The target was an acyl-CoA thioesterase from Pseudomonadota.

Target sequence: MSVPETSLEFNIVMQVRDYECDQGGVVNNAVYFNYCEHARHEFLKTLGIDFAEFARRRINFVVVRSELDYKASLVSGDVFSVSVRFERVSRLRFMFHQTIHRQSDDKRICEAKVFAAIVDENGRPCMPDEIAKIVGPVPTK

Starting minibinder sequence: SPEPELKLDPSDPEYEWVRRRVRDFQREMRREVRRLVKLGAYREYEITLRRPDGIIVRLLVRYDDDGNVAEVEAEIER

Backbone model:
């Protein structure tokens, strides 16, 4: 049996920019959403899926719920990592589990769970064959 | 842009923090909002924010037909 699911985990390193901080000198809480979104976008590119072709077919990933747990703050110049673990949670639903760590001390900054679906041109949930092959069967309890 | 209706008691100690987060959310999450509006299928987005001081803020964000945030319901758990 080959090594499973290395394509379903991902990590990227980023650095805080001055304009992402509020007047208190720390990263604005909403910016962490953007860090997580960027990491998900980069991760999905690694899957070999032609998302421009999905868009032409009017098939899209849609985030329907996000849970963010703010543990600590980042400041301008901090270097941090954003992880992505992508999993199927039901027949038509996915979850991205993401964690942000500061590189200097490996402190956990933020943890996120992002729930998504794929929708067709009518906004109805669907499971494209390309995605089904990657995520595998519906998990058992 | 029109300011969304925030359904939270204005006397709540966290009212201003939540109101700022709603404005920050609109600004920072515009790409996600545009995707939802383009599909025409989604009208709601749920956010749970857990703060280091133990306060939990749950937001239910509703969009209008133009993709603007029309309404935010907020629940504060202490």
């Amino acid at each position: 049996m080959s090594v499973p699911e290395t394509s379903l985990e991902f990590n990227i390193v980023m650095q805080v920019r001055d304009y992402e901080c509020d007047q208190g000198g720390v990263v604005n809480n909403a910016v962490y959403f953007n860090y997580c979104e960027h990491a998900r976008h980069e991760f999905l590119k690694t899957l070999g899926i032609d998302f421009a072709e999905f868009a032409r077919r009017r098939i899209n990933f849609v985030v329907v719920r996000s849970e963010l747990d703010y543990k600590a703050s980042l400041v301008s110049g901090d270097v941090f990592s954003v992880s992505v673990r992508f999993e199927r949670v039901s027949r038509l639903r996915f979850m991205f589990h993401q964690t942000i760590h500061r590189q200097s001390d490996d402190k956990r900054i933020c943890e996120a769970k992002v729930f998504a679906a794929i929708v067709d041109e009518n906004g109805r949930p669907c499971m494209p064959d390309e995605i089904a092959k990657i995520v595998g069967p519906v998990p058992t309890k | 842009s029109p300011e969304p209706e925030l359904k939270l008691d204005p006397s709540d100690p966290e009212y201003e923090w939540v109101r700022r987060r709603v404005r920050d959310f609109q600004r920072e999450m515009r790409r996600e909002v545009r995707r939802l509006v383009k599909l025409g299928a989604y009208r709601e987005y749920e956010i749970t924010l857990r703060r280091p001081d133990g306060i939990i803020v749950r937001l239910l964000v509703r969009y209008d037909d133009d993709g603007n945030v029309a309404e935010v319901e907020a629940e504060i758990e202490r």

All structures and binding effects were predicted by computation, and none was measured experimentally.

## Round 1: position 46

The predicted effect of replacing E with R at position 46 was detrimental to binding. On the binder's second strand, E46 had lain against target R65 and formed a backbone hydrogen bond with target S66. The variant could not be placed reliably, possibly because the two arginines repelled each other. The starting design remained the template, the best design so far.

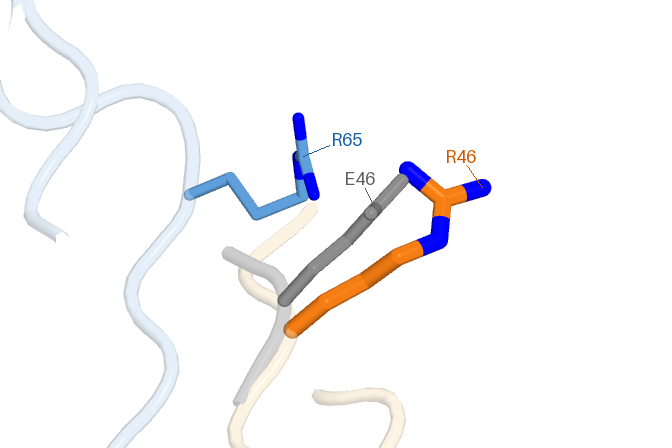
E to R at position 46 beside target R65, with the old side chain gray, the new one orange and target residues blue. These views use one predicted model apiece and draw its polar contacts as dashes; the description keeps to bonds found in a majority of the models.

## Round 2: position 46

With E to D at position 46, the binder matched the template in predicted binding. D46 preserved both contacts, suggesting that a shorter side chain was acceptable beside target R65 if it stayed acidic. E46 was retained.

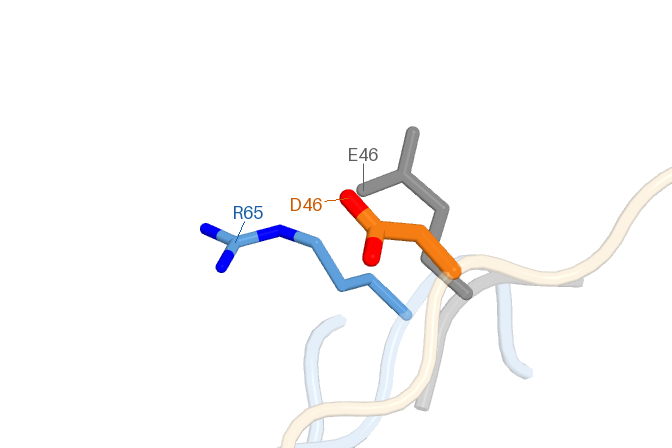
E to D at position 46, beside target R65.

## Round 3: position 25

F to W at position 25 was computed to be binding-neutral. In the binder's first helix, F25 had only grazed target A30. The larger indole rested on target F33, while binder A41 lost contact with target G123. The replacement was not kept.

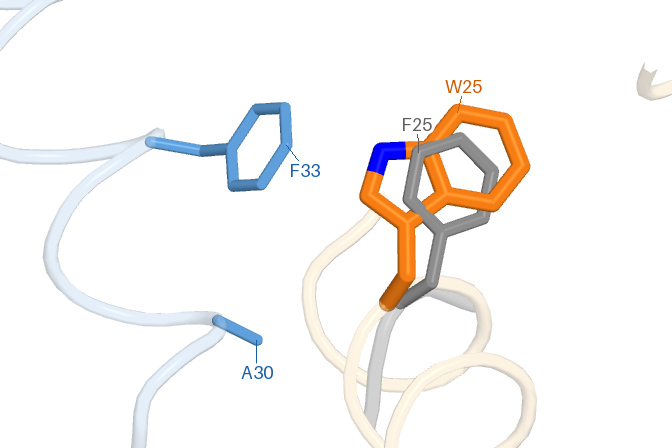
F to W at position 25, with target A30 and F33.

## Round 4: position 25

With F to Y at position 25, the modelled association seemed to hold. Tyrosine likewise reached target F33, and binder A41 again parted from target G123. Neither larger aromatic offered an advantage, and the template was unchanged.

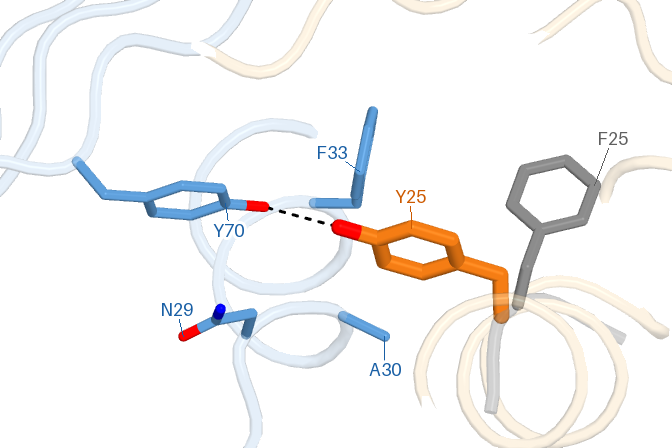
F to Y at position 25, with target N29, A30, F33 and Y70.

## Round 5: position 48

Judged against the template, T to V at position 48 gave a far firmer predicted hold. Like threonine, valine on the second strand made backbone hydrogen bonds with target S66 and L68 and lay against E67. Nearby, binder E46 gained a backbone hydrogen bond with target V64 and a salt bridge with target R65, although binder R58 also came near that positive charge.

Valine has a methyl in place of threonine's hydroxyl and suits extended backbones, so it may have settled the pairing between binder and target strands. This variant became the template.

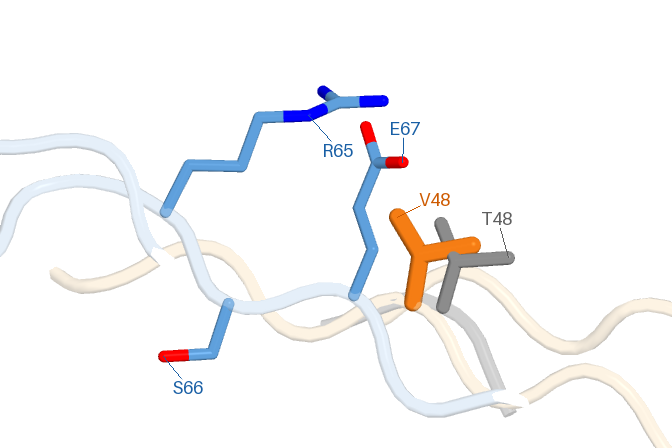
T to V at position 48, with target R65, S66 and E67.

## Round 6: position 46

The computed effect of E to L at position 46 was strongly detrimental. Leucine could not reproduce the salt bridge with target R65, and no dependable binding arrangement emerged. Together with the arginine and aspartate variants, this suggested a need for negative charge here. E46 stayed.

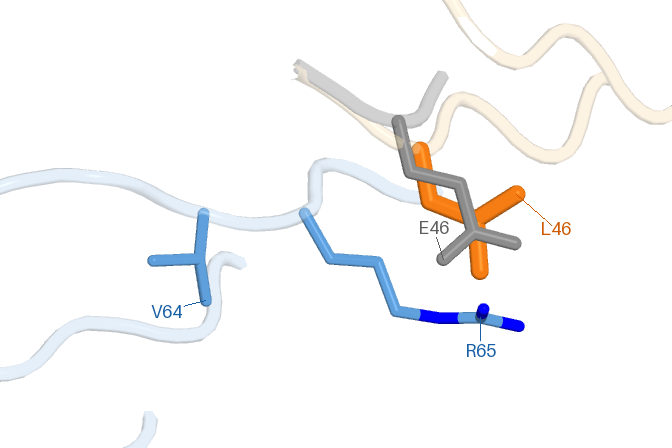
E to L at position 46, with the variant overlaid on the template's pose beside target V64 and R65.

## Round 7: position 36

With L to Y at position 36, the binder was predicted to perform about as well as the template. Both side chains reached from the first helix to target V62, which apparently accepted an aliphatic or aromatic partner. L36 was retained.

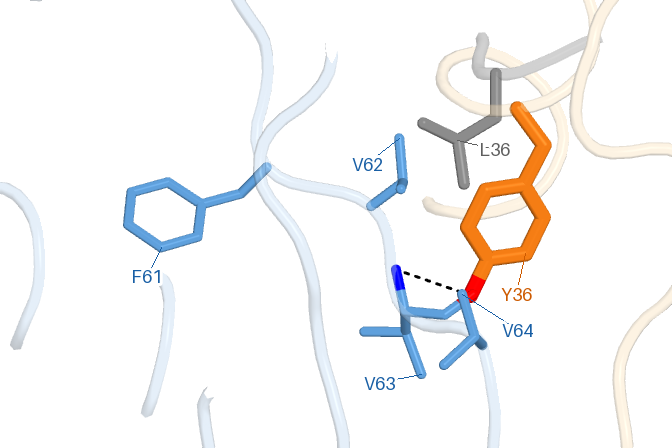
L to Y at position 36, with target F61 through V64.

## Round 8: position 32

E to R at position 32 was neutral for predicted binding. In the binder's first helix, E32 had formed a salt bridge with target R40 while sitting near the like-charged E37. Arginine instead paired with target E37 and hydrogen-bonded to N34.

Elsewhere, binder L49 gained contact with target F33, but binder R31 lost its salt bridge with target E37, and binder Y42 left target V64. These changes may have cancelled out, and E32 was kept.

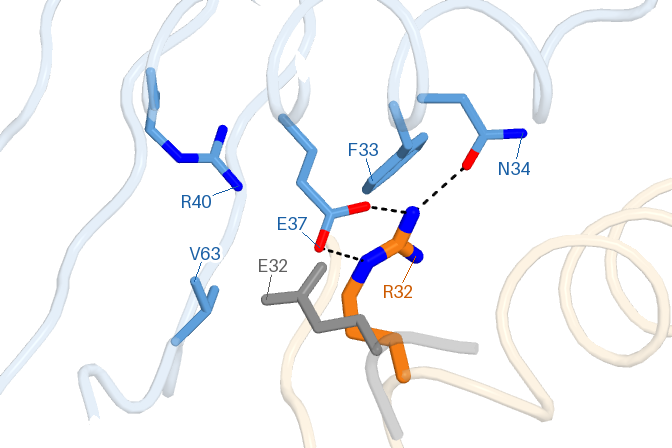
E to R at position 32, with target residues including N34, E37 and R40.

## Round 9: position 25

With F to Y at position 25, now on the V48 template, the modelled association seemed to deteriorate. Binder F25 had touched both target A30 and F33, whereas tyrosine kept only F33, which binder L49 also reached. The hydroxyl, tolerated earlier, may have fitted this template less well, although the contacts did not establish why. F25 remained.

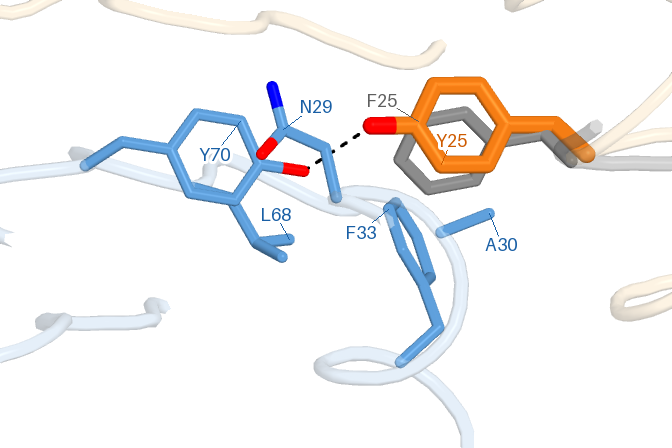
F to Y at position 25, with target N29, A30, F33, L68 and Y70.

## Round 10: position 45

Relative to the template, Y to Q at position 45 produced a firmer predicted hold. On the second strand, tyrosine had lain against target V63, R65 and S66 and hydrogen-bonded to S66. Glutamine kept that bond and the V63 contact, perhaps fitting more easily as a slimmer polar residue.

Binder L49 gained contact with target F33, while binder F25, R31 and Y42 lost interactions with target A30, E37 and V64, respectively. Despite those losses, Q45 was carried forward.

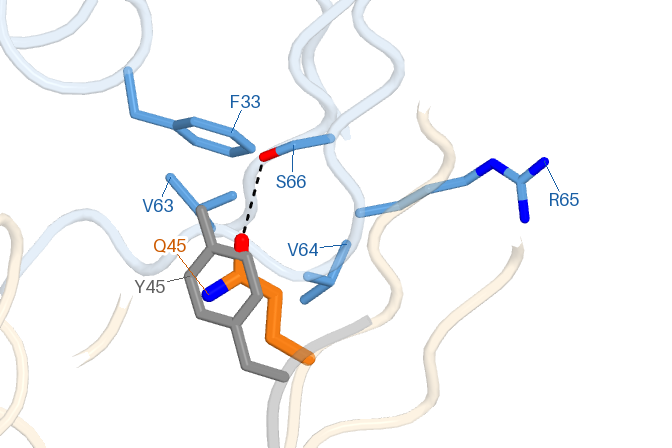
Y to Q at position 45, with target F33 and V63 through S66.

## Round 11: position 48

The predicted effect of V to I at position 48 was neutral. Isoleucine preserved the backbone bonds to target S66 and L68 and the contact with E67, although binder L36 left target V62. Either nonpolar, beta-branched residue appeared to suit the strand, and V48 stayed.

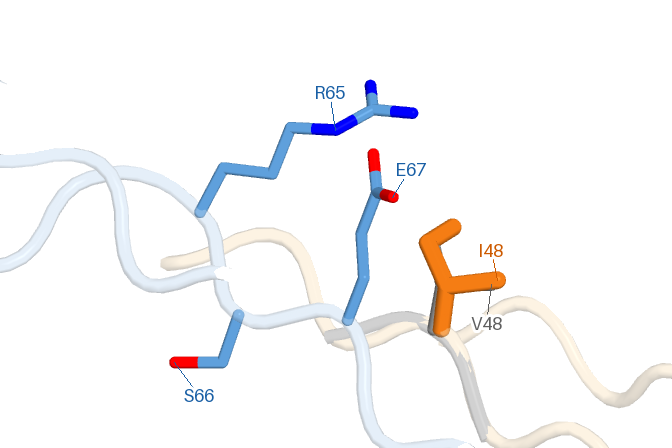
V to I at position 48, with target R65, S66 and E67.

## Round 12: position 42

With Y to L at position 42, the binder outperformed the template in computed binding. The loop tyrosine had touched target V62 and V63 and hydrogen-bonded to the V63 backbone. Leucine touched only V62, and binder Q45 lost its hydrogen bond to target S66. A compact aliphatic group may have fitted V62 better, but the contacts alone did not explain the gain. L42 entered the template.

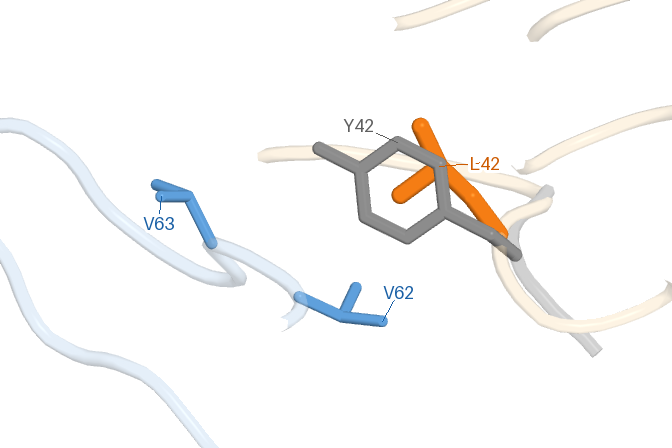
Y to L at position 42, with target V62 and V63.

## Round 13: position 41

A to L at position 41 was predicted to be binding-neutral. The loop alanine had only brushed target V62, V119 and G123, whereas leucine rested on N60 and V119. Binder F25 also regained target A30, and binder E32 no longer sat close to the charge of target E37. These changes brought no clear benefit, so A41 was retained.

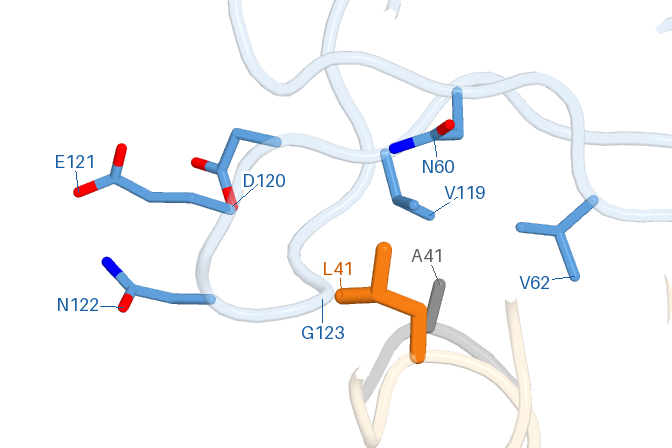
A to L at position 41, with target N60, V62 and V119 through G123.

## Round 14: position 45

With Q to V at position 45, the modelled association seemed to deteriorate sharply. Both residues lay against target V64, so the contacts left the loss unexplained. Valine's benefit at position 48 evidently did not extend along the whole strand. Q45 was kept.

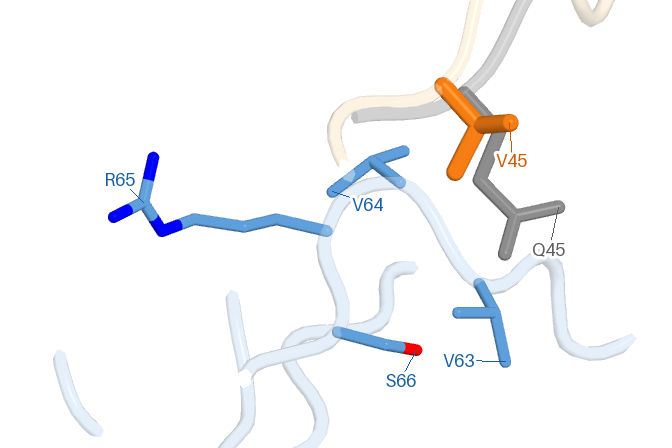
Q to V at position 45, with target V63 through S66.

## Round 15: position 21

Judged against the template, R to F at position 21 made the predicted hold firmer. In the binder's first helix, arginine had scarcely reached target N29, whereas phenylalanine settled against N29, A30 and F33. The ring probably covered this partly nonpolar helical surface better than a flexible, charged side chain. The variant became the template.

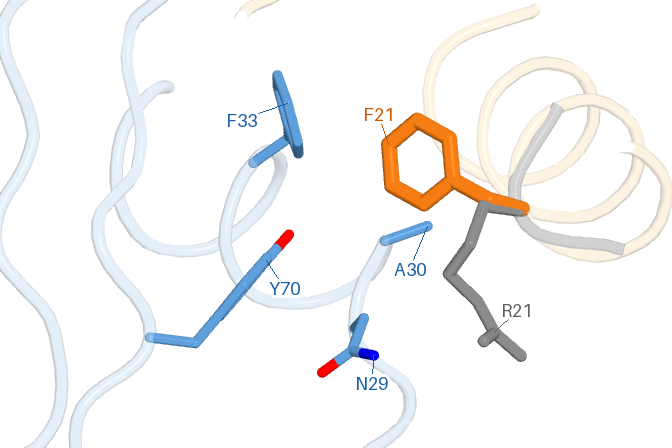
R to F at position 21, with target N29, A30, F33 and Y70.

## Round 16: position 41

On the F21 template, the computed effect of A to L at position 41 was neutral. Leucine again replaced alanine's marginal contacts with packing against target N60 and V119. Binder E28 gained a hydrogen bond to target N34, but binder M29 and L42 lost contact with target E37 and V62, respectively, possibly offsetting the gains. A41 remained.

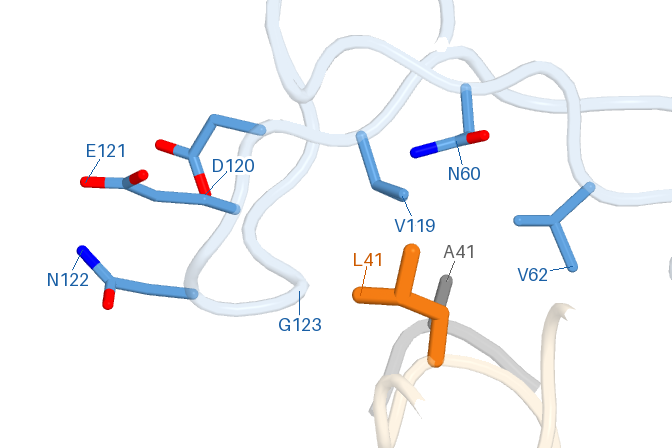
A to L at position 41, near target N60, V62, V119 and G123.

## The resulting design

The best design came from round 15 and combined R to F at position 21, Y to L at position 42, Y to Q at position 45 and T to V at position 48. Its interface was modelled with confidence, and its predicted binding was far better than that of the start.

Final sequence: SPEPELKLDPSDPEYEWVRRFVRDFQREMRREVRRLVKLGALREQEIVLRRPDGIIVRLLVRYDDDGNVAEVEAEIER

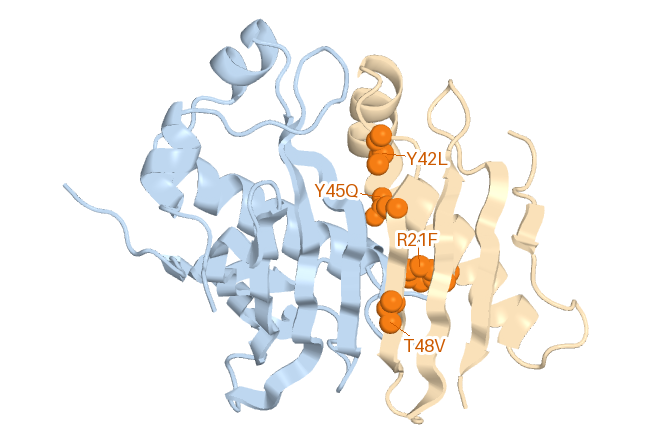
The final complex, with the target pale blue, the binder pale orange and side chains differing from the start as orange spheres.

The predictions favored a binder strand whose positions 46, 48 and 50 paired with the target backbone from V64 to Y70. Along it, they preferred glutamine at 45, an acidic residue at 46 facing target R65, and valine or isoleucine at 48. They also favored nonpolar cover for target F33, supplied by binder F21, F25, M29, I47 and L49, and leucine at 42 against target V62.

The replacements to avoid, by prediction, were arginine or leucine at binder position 46, valine at 45 and, once V48 was present, tyrosine at 25. Reversing the charge at 32 or adding bulk at 36 or 41 offered no predicted advantage.